Client: My target is a thioesterase from Novosphingobium: MAKPDPALLDASRYPFHHQIVPRFADLDLNRHINNVTMAAYIEDARVRFYEASGYRKHLTGLSTMVVSLNLEYLNQTHYPDPVTIACAVERVGRTSMTMIHVVTQNEVPVVFSRCVTVAVDASGQTVAIPELLNEWTLRP

My starting design is an 80-residue minibinder: MSEIERAIREALRRAGVEGEVRIEKVDDDRYEVYLEDDDEPFALVEVLPSPEYPDNKFVHVAIYDEDGELVSEQILPIRH

The predicted pose of the binder on its target:
Amino acid sequence: MAKPDPALLDASRYPFHHQIVPRFADLDLNRHINNVTMAAYIEDARVRFYEASGYRKHLTGLSTMVVSLNLEYLNQTHYPDPVTIACAVERVGRTSMTMIHVVTQNEVPVVFSRCVTVAVDASGQTVAIPELLNEWTLRP
Amino acid sequence: MSEIERAIREALRRAGVEGEVRIEKVDDDRYEVYLEDDDEPFALVEVLPSPEYPDNKFVHVAIYDEDGELVSEQILPIRH
């Protein structure tokens, strides 16, 4: 099983962080945050990142479409401690963006996720995306 | 190799699964993946439509370790 590059698991290198406090209903039978809810937490943080980074303004009249997504489950989560979702841009292509996320709880990486999206216009055609997100990449 | 099987194998490759695997269809939209000689699957697959573009389908591959814990999920489009 391939593990993420350890450099990607250092949340302090990420320019954006969002904290979520789990609800009891978010747990599976083993009292860990269930995988569907974890994916939803990461999506929520990504949407907030679009606002904070100004990327949403460049998407006026456009939509984003997820073209691939992976989640790597690194450690178990515990209730009720909060989780922090760190977000960064990994790569900007002509029409695509690759985002990376590390979720931590009590300073321990619990999930790593990579998401590739494309921007589409109203007709469903892919469109070029702005290159203005360099300050939102992973810090050295 | 079918388009679905090709997408499953790509998902396994991205997850770092190496070696020969056996892919078995268990339902119209569900598959199980085994190491060659194992009787228990290590990965479960669903074929799901895109919510926004229902004619576009994805494989969702859930990969488990030897203790049955979910370790990886891969969601990839099925290419024609």

How does it sit?

Consultant: Every structure and outcome here is computed, with no experimental check. The binder's fifth strand pairs with a target strand, binder V71, E73 and I75 making backbone hydrogen bonds to target Y73, L71 and L69. Binder Y53 rests on target M65, and binder L70 on target N35 and Y73. Each design modifies the best so far, the reference.

Client: Binder E52 grazes target T64, and Q74 hydrogen-bonds to target E72. With E52→Y + Q74→G, is binding poorer?

Consultant: Yes, predicted to be far poorer, with no reliable placement. Glycine may loosen the pairing strand, though the changes aren't separated.

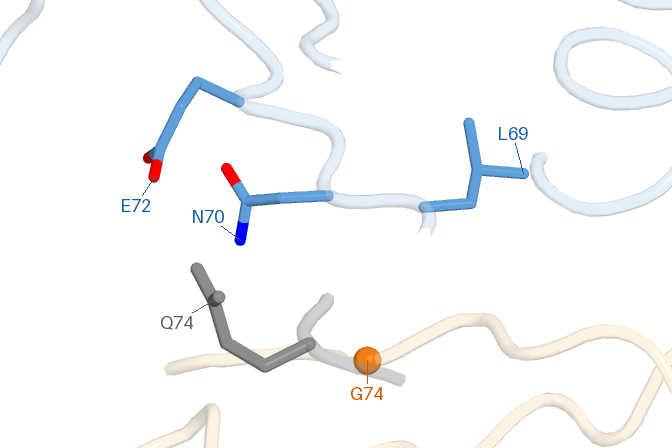
Q74→G near target L69, N70 and E72, with old side chains gray, new ones orange and target residues blue. Throughout, dashed lines are the polar contacts of just the one model drawn; some don't hold up in repeat predictions, and the text doesn't count them.

Client: Binder N56 has no steady contact, and P77 brushes target V67. Does N56→K + P77→L outperform the reference?

Consultant: It does in the prediction, and becomes the reference. Both new residues pack against target M65, and L77 adds packing and a backbone bond with target V67. Leucine supplies the backbone NH that proline lacks, probably extending the pairing.

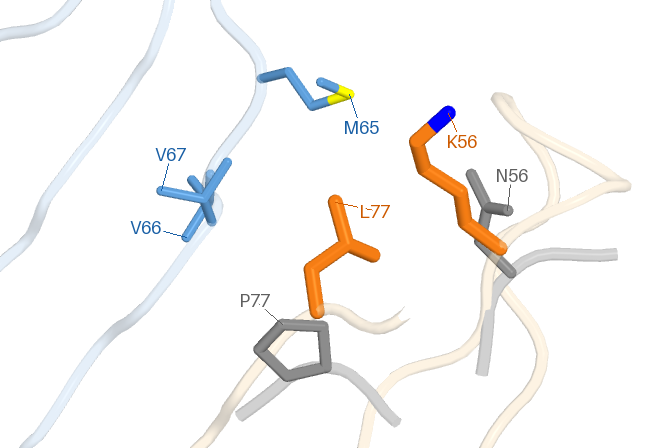
P77→L + N56→K beside target M65, V66 and V67.

Client: Binder A15 bonds to target A2's backbone, I63 touches target M1, and S72 hydrogen-bonds to target E72. Would A15→I + I63→W + S72→I strengthen the grip?

Consultant: No, the predicted grip weakens greatly. I15 only grazes the target, W63 loses contact, and I72 merely packs on target E72. Binder Q74 also releases that glutamate, so lost hydrogen bonds may contribute.

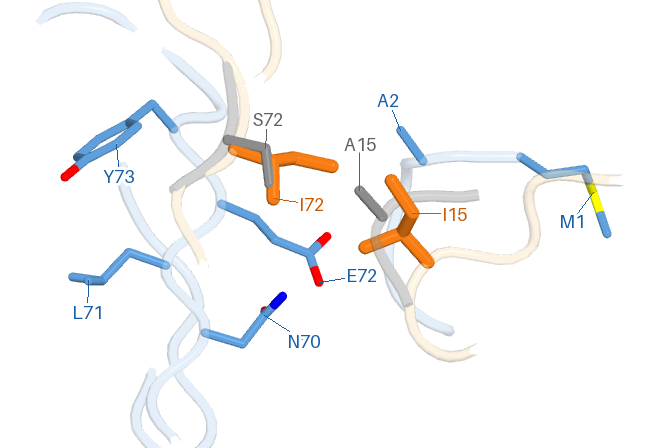
S72→I + A15→I near target M1, A2 and E72.

Client: Binder L48 has no steady contact, K56 and L77 cover target M65, and L77 pairs with target V67. Does L48→A + K56→N + L77→P gain or lose affinity?

Consultant: It likely loses. A48 stays uninvolved, while the restored asparagine and proline barely reach the target, which supports the value of the earlier pair.

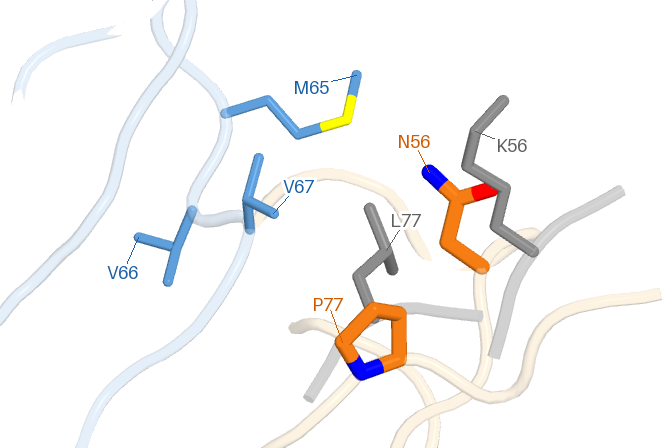
L77→P + K56→N beside target M65, V66 and V67.

Client: Binder E73 packs on and hydrogen-bonds to target Y73, and I75 lies against target L69. Suppose E73→V + I75→L: a poorer binder?

Consultant: Yes, much poorer, as modelled. Backbone pairing and packing persist, but valine cannot hydrogen-bond to the tyrosine, a plausible cost.

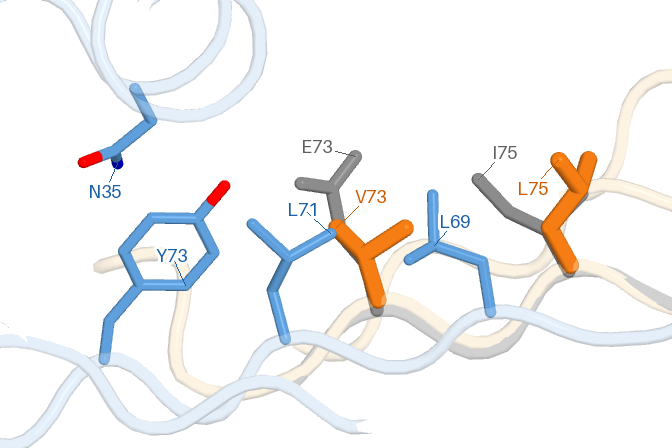
E73→V + I75→L near target L69, L71 and Y73.

Client: Binder Y53 covers target M65 and V120, V71 pairs with target Y73, and L76 touches target S68. Does Y53→H + V71→L + L76→V beat the reference?

Consultant: No, it is predicted to underperform badly. L71 keeps the pairing, but H53 loses target V120, V76 barely makes contact, and binder K56 leaves target M65. Thinner nonpolar coverage may be responsible.

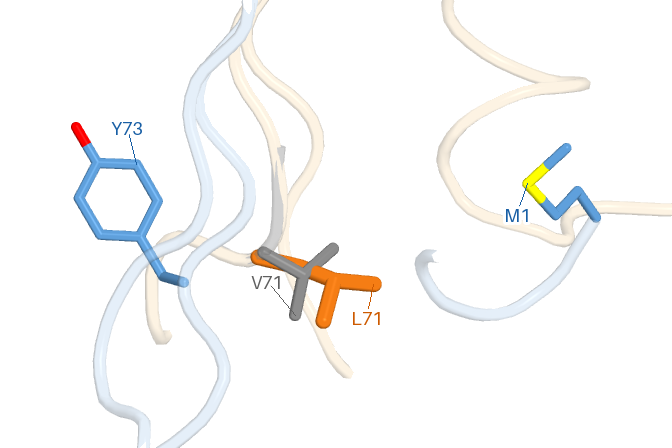
V71→L near target M1 and Y73.

Client: Binder A15 bonds to target A2, and K56 lies on target M65. Would A15→E + K56→A tighten binding?

Consultant: No, predicted binding falls sharply, and no dependable pose emerges. Perhaps alanine is too short to cover the methionine, or the added charge sits poorly near target E72.

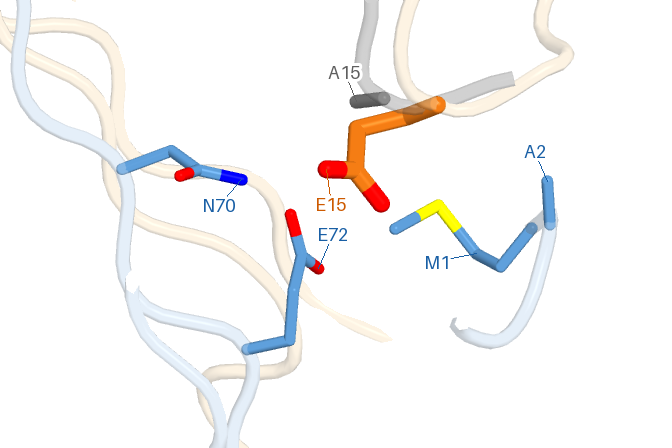
A15→E overlaid on the reference pose, near target M1, A2, N70 and E72.

Client: Binder Y53 contacts target M65 and V120, and L70 contacts target N35 and Y73. How do you assess Y53→F + L70→D?

Consultant: Likely to lose affinity. F53 keeps the ring's packing, while D70 hydrogen-bonds to target N35 and still touches the tyrosine. The cost of partly burying a charge makes aspartate the likelier cause.

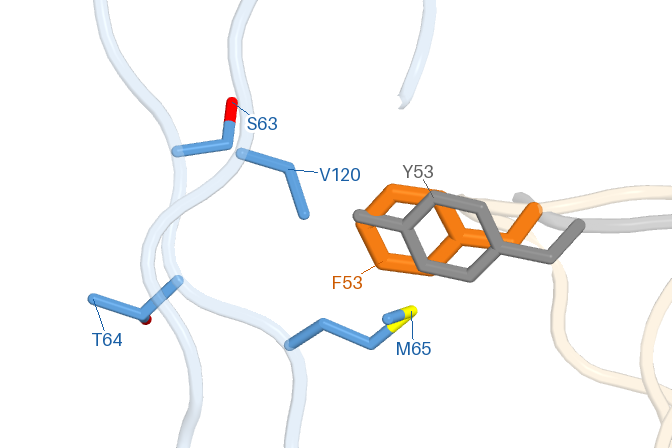
Y53→F beside target T64, M65 and V120.

Client: Binder A15 meets target A2, E73 pairs with target L71, and L76 touches target S68. Would A15→L + E73→P + L76→Y make a poorer binder?

Consultant: Yes, far poorer by prediction, with no trustworthy pose. Proline removes a backbone NH in the middle of the pairing, probably disrupting it.

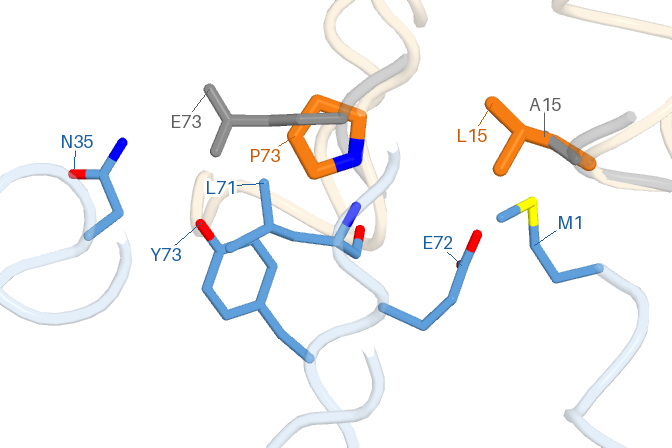
E73→P + A15→L overlaid on the reference pose, near target M1, L71 and Y73.

Client: Binder A15 bonds to target A2, F58 grazes target V66, and I75 pairs with target L69. Is A15→L + F58→Y + I75→L an improvement?

Consultant: Yes, a predicted improvement, and the new reference. Y58 packs on target V66 and hydrogen-bonds to its backbone, L75 keeps the pairing, and L15 touches only lightly. The added hydroxyl is a plausible reason, though it isn't isolated.

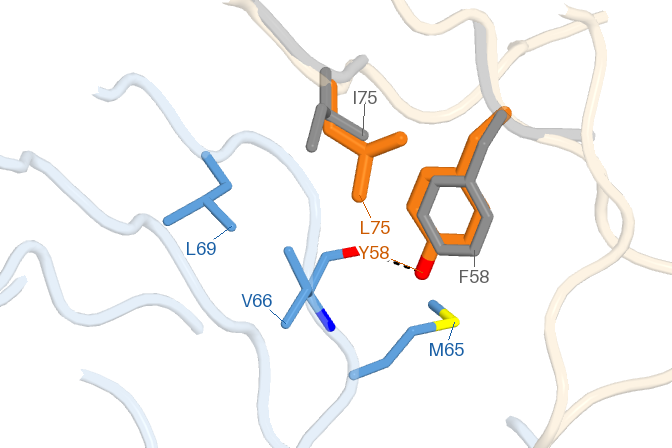
I75→L + F58→Y beside target M65, V66 and L69.

Client: Binder V71 touches target M1, and both it and E73 bond to target Y73. Would V71→L + E73→L strengthen the hold?

Consultant: No, the modelled hold weakens. Backbone bonds survive, but binder L71 loses target M1, and L73 loses its packing and hydrogen bond with the tyrosine. Glutamate's polar tip again seems useful.

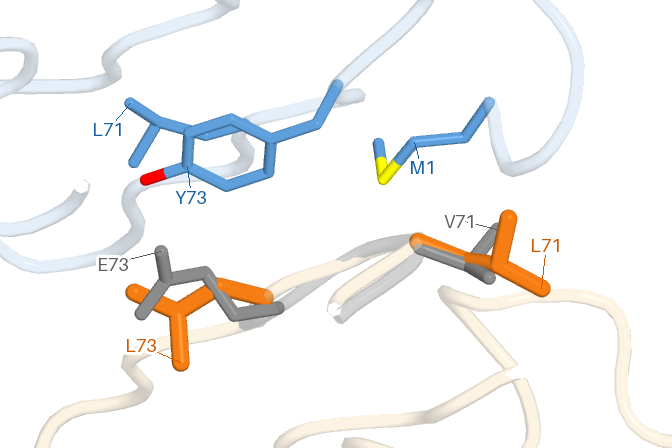
E73→L + V71→L near target M1, L71 and Y73.

Client: Binder L15 brushes the target's N-terminus, Y53 contacts target T64, M65 and V120, and L70 contacts target N35 and Y73. Gain or loss for L15→Y + Y53→I + L70→Q?

Consultant: A likely loss. Y15 packs on target A2 and Q70 hydrogen-bonds to target N35, but I53 keeps only target M65. An aromatic ring probably spans that patch better.

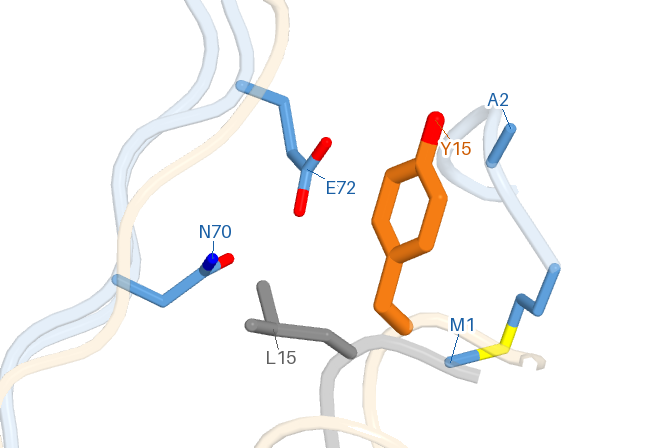
L15→Y near target M1, A2, N70 and E72.

Client: Binder R14 hydrogen-bonds to target S68, and S72 touches target E72. Suppose R14→Y + S72→P: is binding poorer?

Consultant: Yes, predicted to be much poorer. The binder adopts a different pose, where both new residues hardly touch the target. Proline probably distorts the pairing strand.

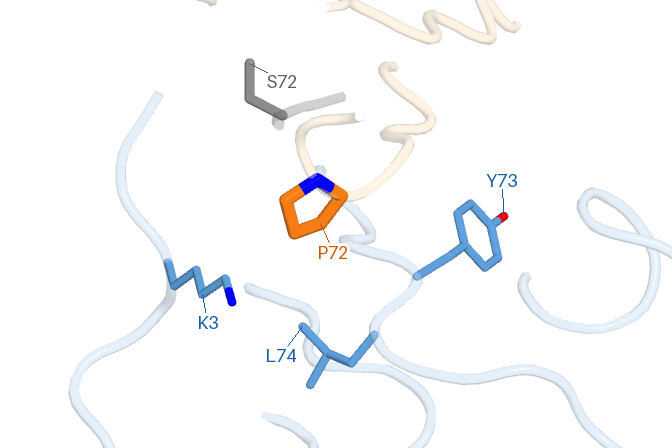
S72→P near target K3, Y73 and L74, with the old binder overlaid on the new pose.

Client: Binder L15 grazes target M1, Y58 bonds to target V66, and E73 to target Y73. Does L15→W + Y58→W + E73→T outperform the reference?

Consultant: No, it falls far short in the prediction. W15 gains contacts with target M1 and E72, but W58 and T73 lose the hydrogen bonds to target V66 and Y73. Extra bulk apparently cannot replace them.

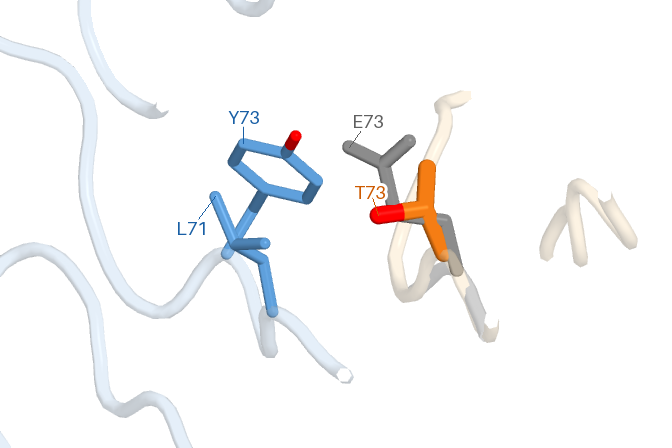
E73→T beside target L71 and Y73.

Client: Binder R14 bonds to target S68, and R79 skims target V67. Would R14→G + R79→S improve the grip?

Consultant: No, a weaker grip is expected. Neither replacement holds a contact, and binder Y58 stops packing on target V66. Glycine may also destabilize the binder's helix.

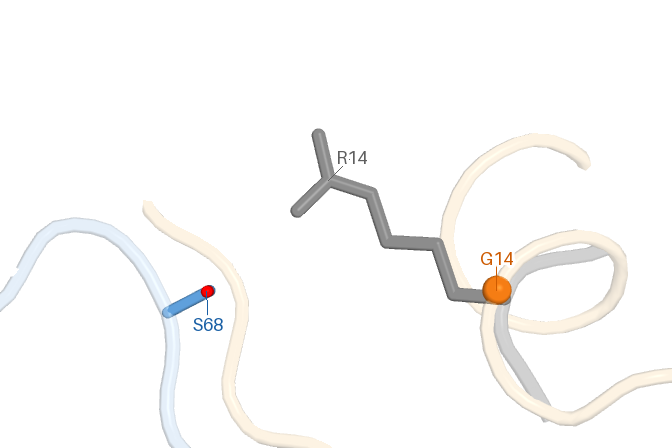
R14→G near target S68.

Client: Binder R14 hydrogen-bonds to target S68, Y53 to target T64's backbone, and Q74 to target S68 and L69. What is your assessment of R14→M + Y53→F + Q74→I?

Consultant: Likely to gain affinity, so it becomes the reference. Those hydrogen bonds go: M14 just brushes target S68, F53 packs on target T64, M65 and V120, and I74 on target S68 and N70. Isoleucine favors strands and may steady the pairing, although the credit cannot be divided.

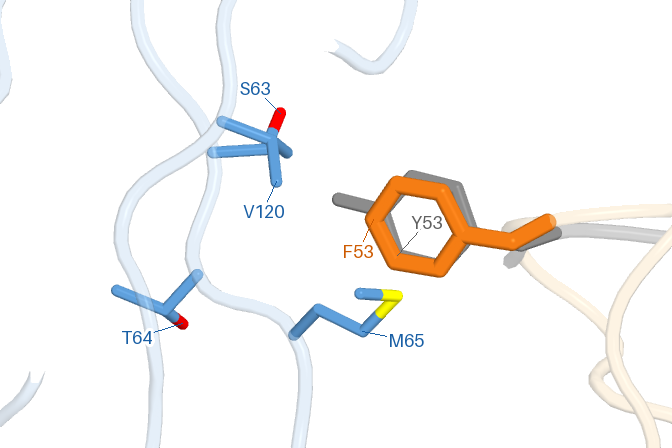
Y53→F beside target T64, M65 and V120.

Client: Binder E73 engages target N70, L71 and Y73, while L76 grazes target V67 and S68. With E73→W + L76→Q, is the binder poorer?

Consultant: Yes, predicted to be far poorer, without a credible pose. Tryptophan may be too bulky here.

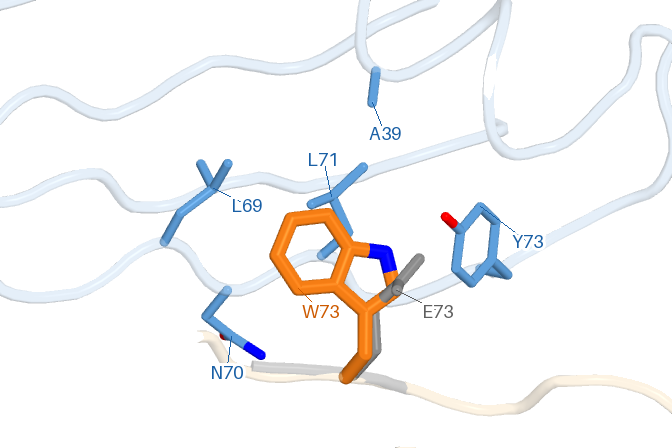
E73→W overlaid on the reference pose, near target A39, L71 and Y73.

Client: Binder M14 brushes target S68, and L15 brushes target M1, N70 and E72. Does M14→I + L15→V do better?

Consultant: No, predicted performance is on par, and the reference stays. I14 has no steady contact and V15 remains marginal, suggesting these helix positions are peripheral.

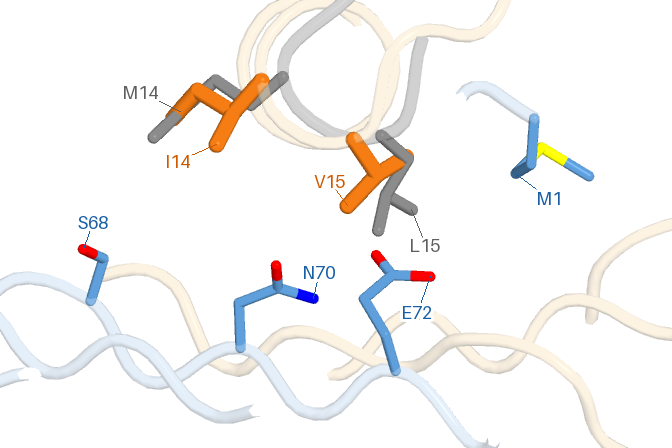
L15→V + M14→I near target M1, S68, N70 and E72.

Client: Binder L15 and G16 skim target M1, and L70 packs on target N35 and Y73. Would L15→Q + G16→Q + L70→V strengthen binding?

Consultant: No, predicted binding stays roughly level. Q15 barely touches, Q16 packs on target A2, and V70 keeps only the tyrosine, which may be enough.

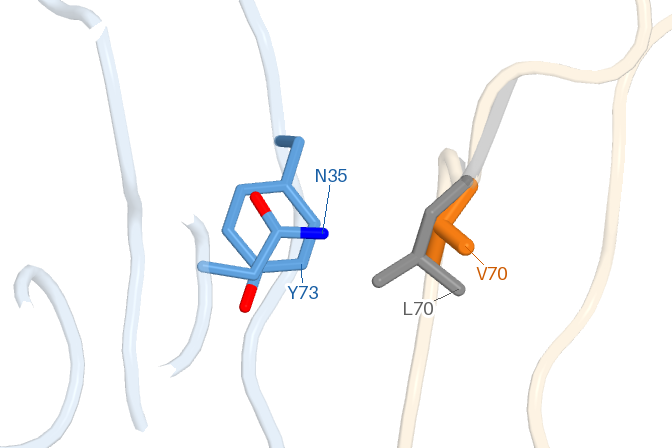
L70→V beside target N35 and Y73.

Client: Which design is best overall?

Consultant: The reference carrying R14→M + A15→L + Y53→F + N56→K + F58→Y + Q74→I + I75→L + P77→L. It has a confidently modelled interface and is predicted to bind far better than the start: MSEIERAIREALRMLGVEGEVRIEKVDDDRYEVYLEDDDEPFALVEVLPSPEFPDKKYVHVAIYDEDGELVSEILLLIRH

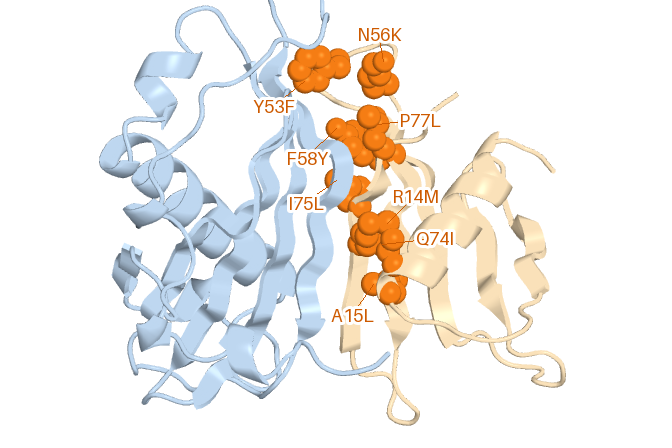
The final complex, target pale blue and binder pale orange, with side chains that differ from the start as orange spheres.

Client: So what does this target want?

Consultant: The predictions favor continuous strand pairing, from binder positions 71, 73, 75 and 77 to target Y73, L71, L69 and V67. They favor glutamate at binder 73 against target Y73, and nonpolar side chains at 70, 74, 75 and 77. Around target M65, V66 and V120, the binder does best with phenylalanine or tyrosine at 53, lysine at 56 and a hydrogen-bonding tyrosine at 58. Binder helix positions 14 and 15 look more tolerant.

Avoid proline or glycine in the pairing strand, replacing E73, shrinking 53 or 56, and aspartate or glutamine at 70. Because the changes came in groups, each single-position preference remains an inference.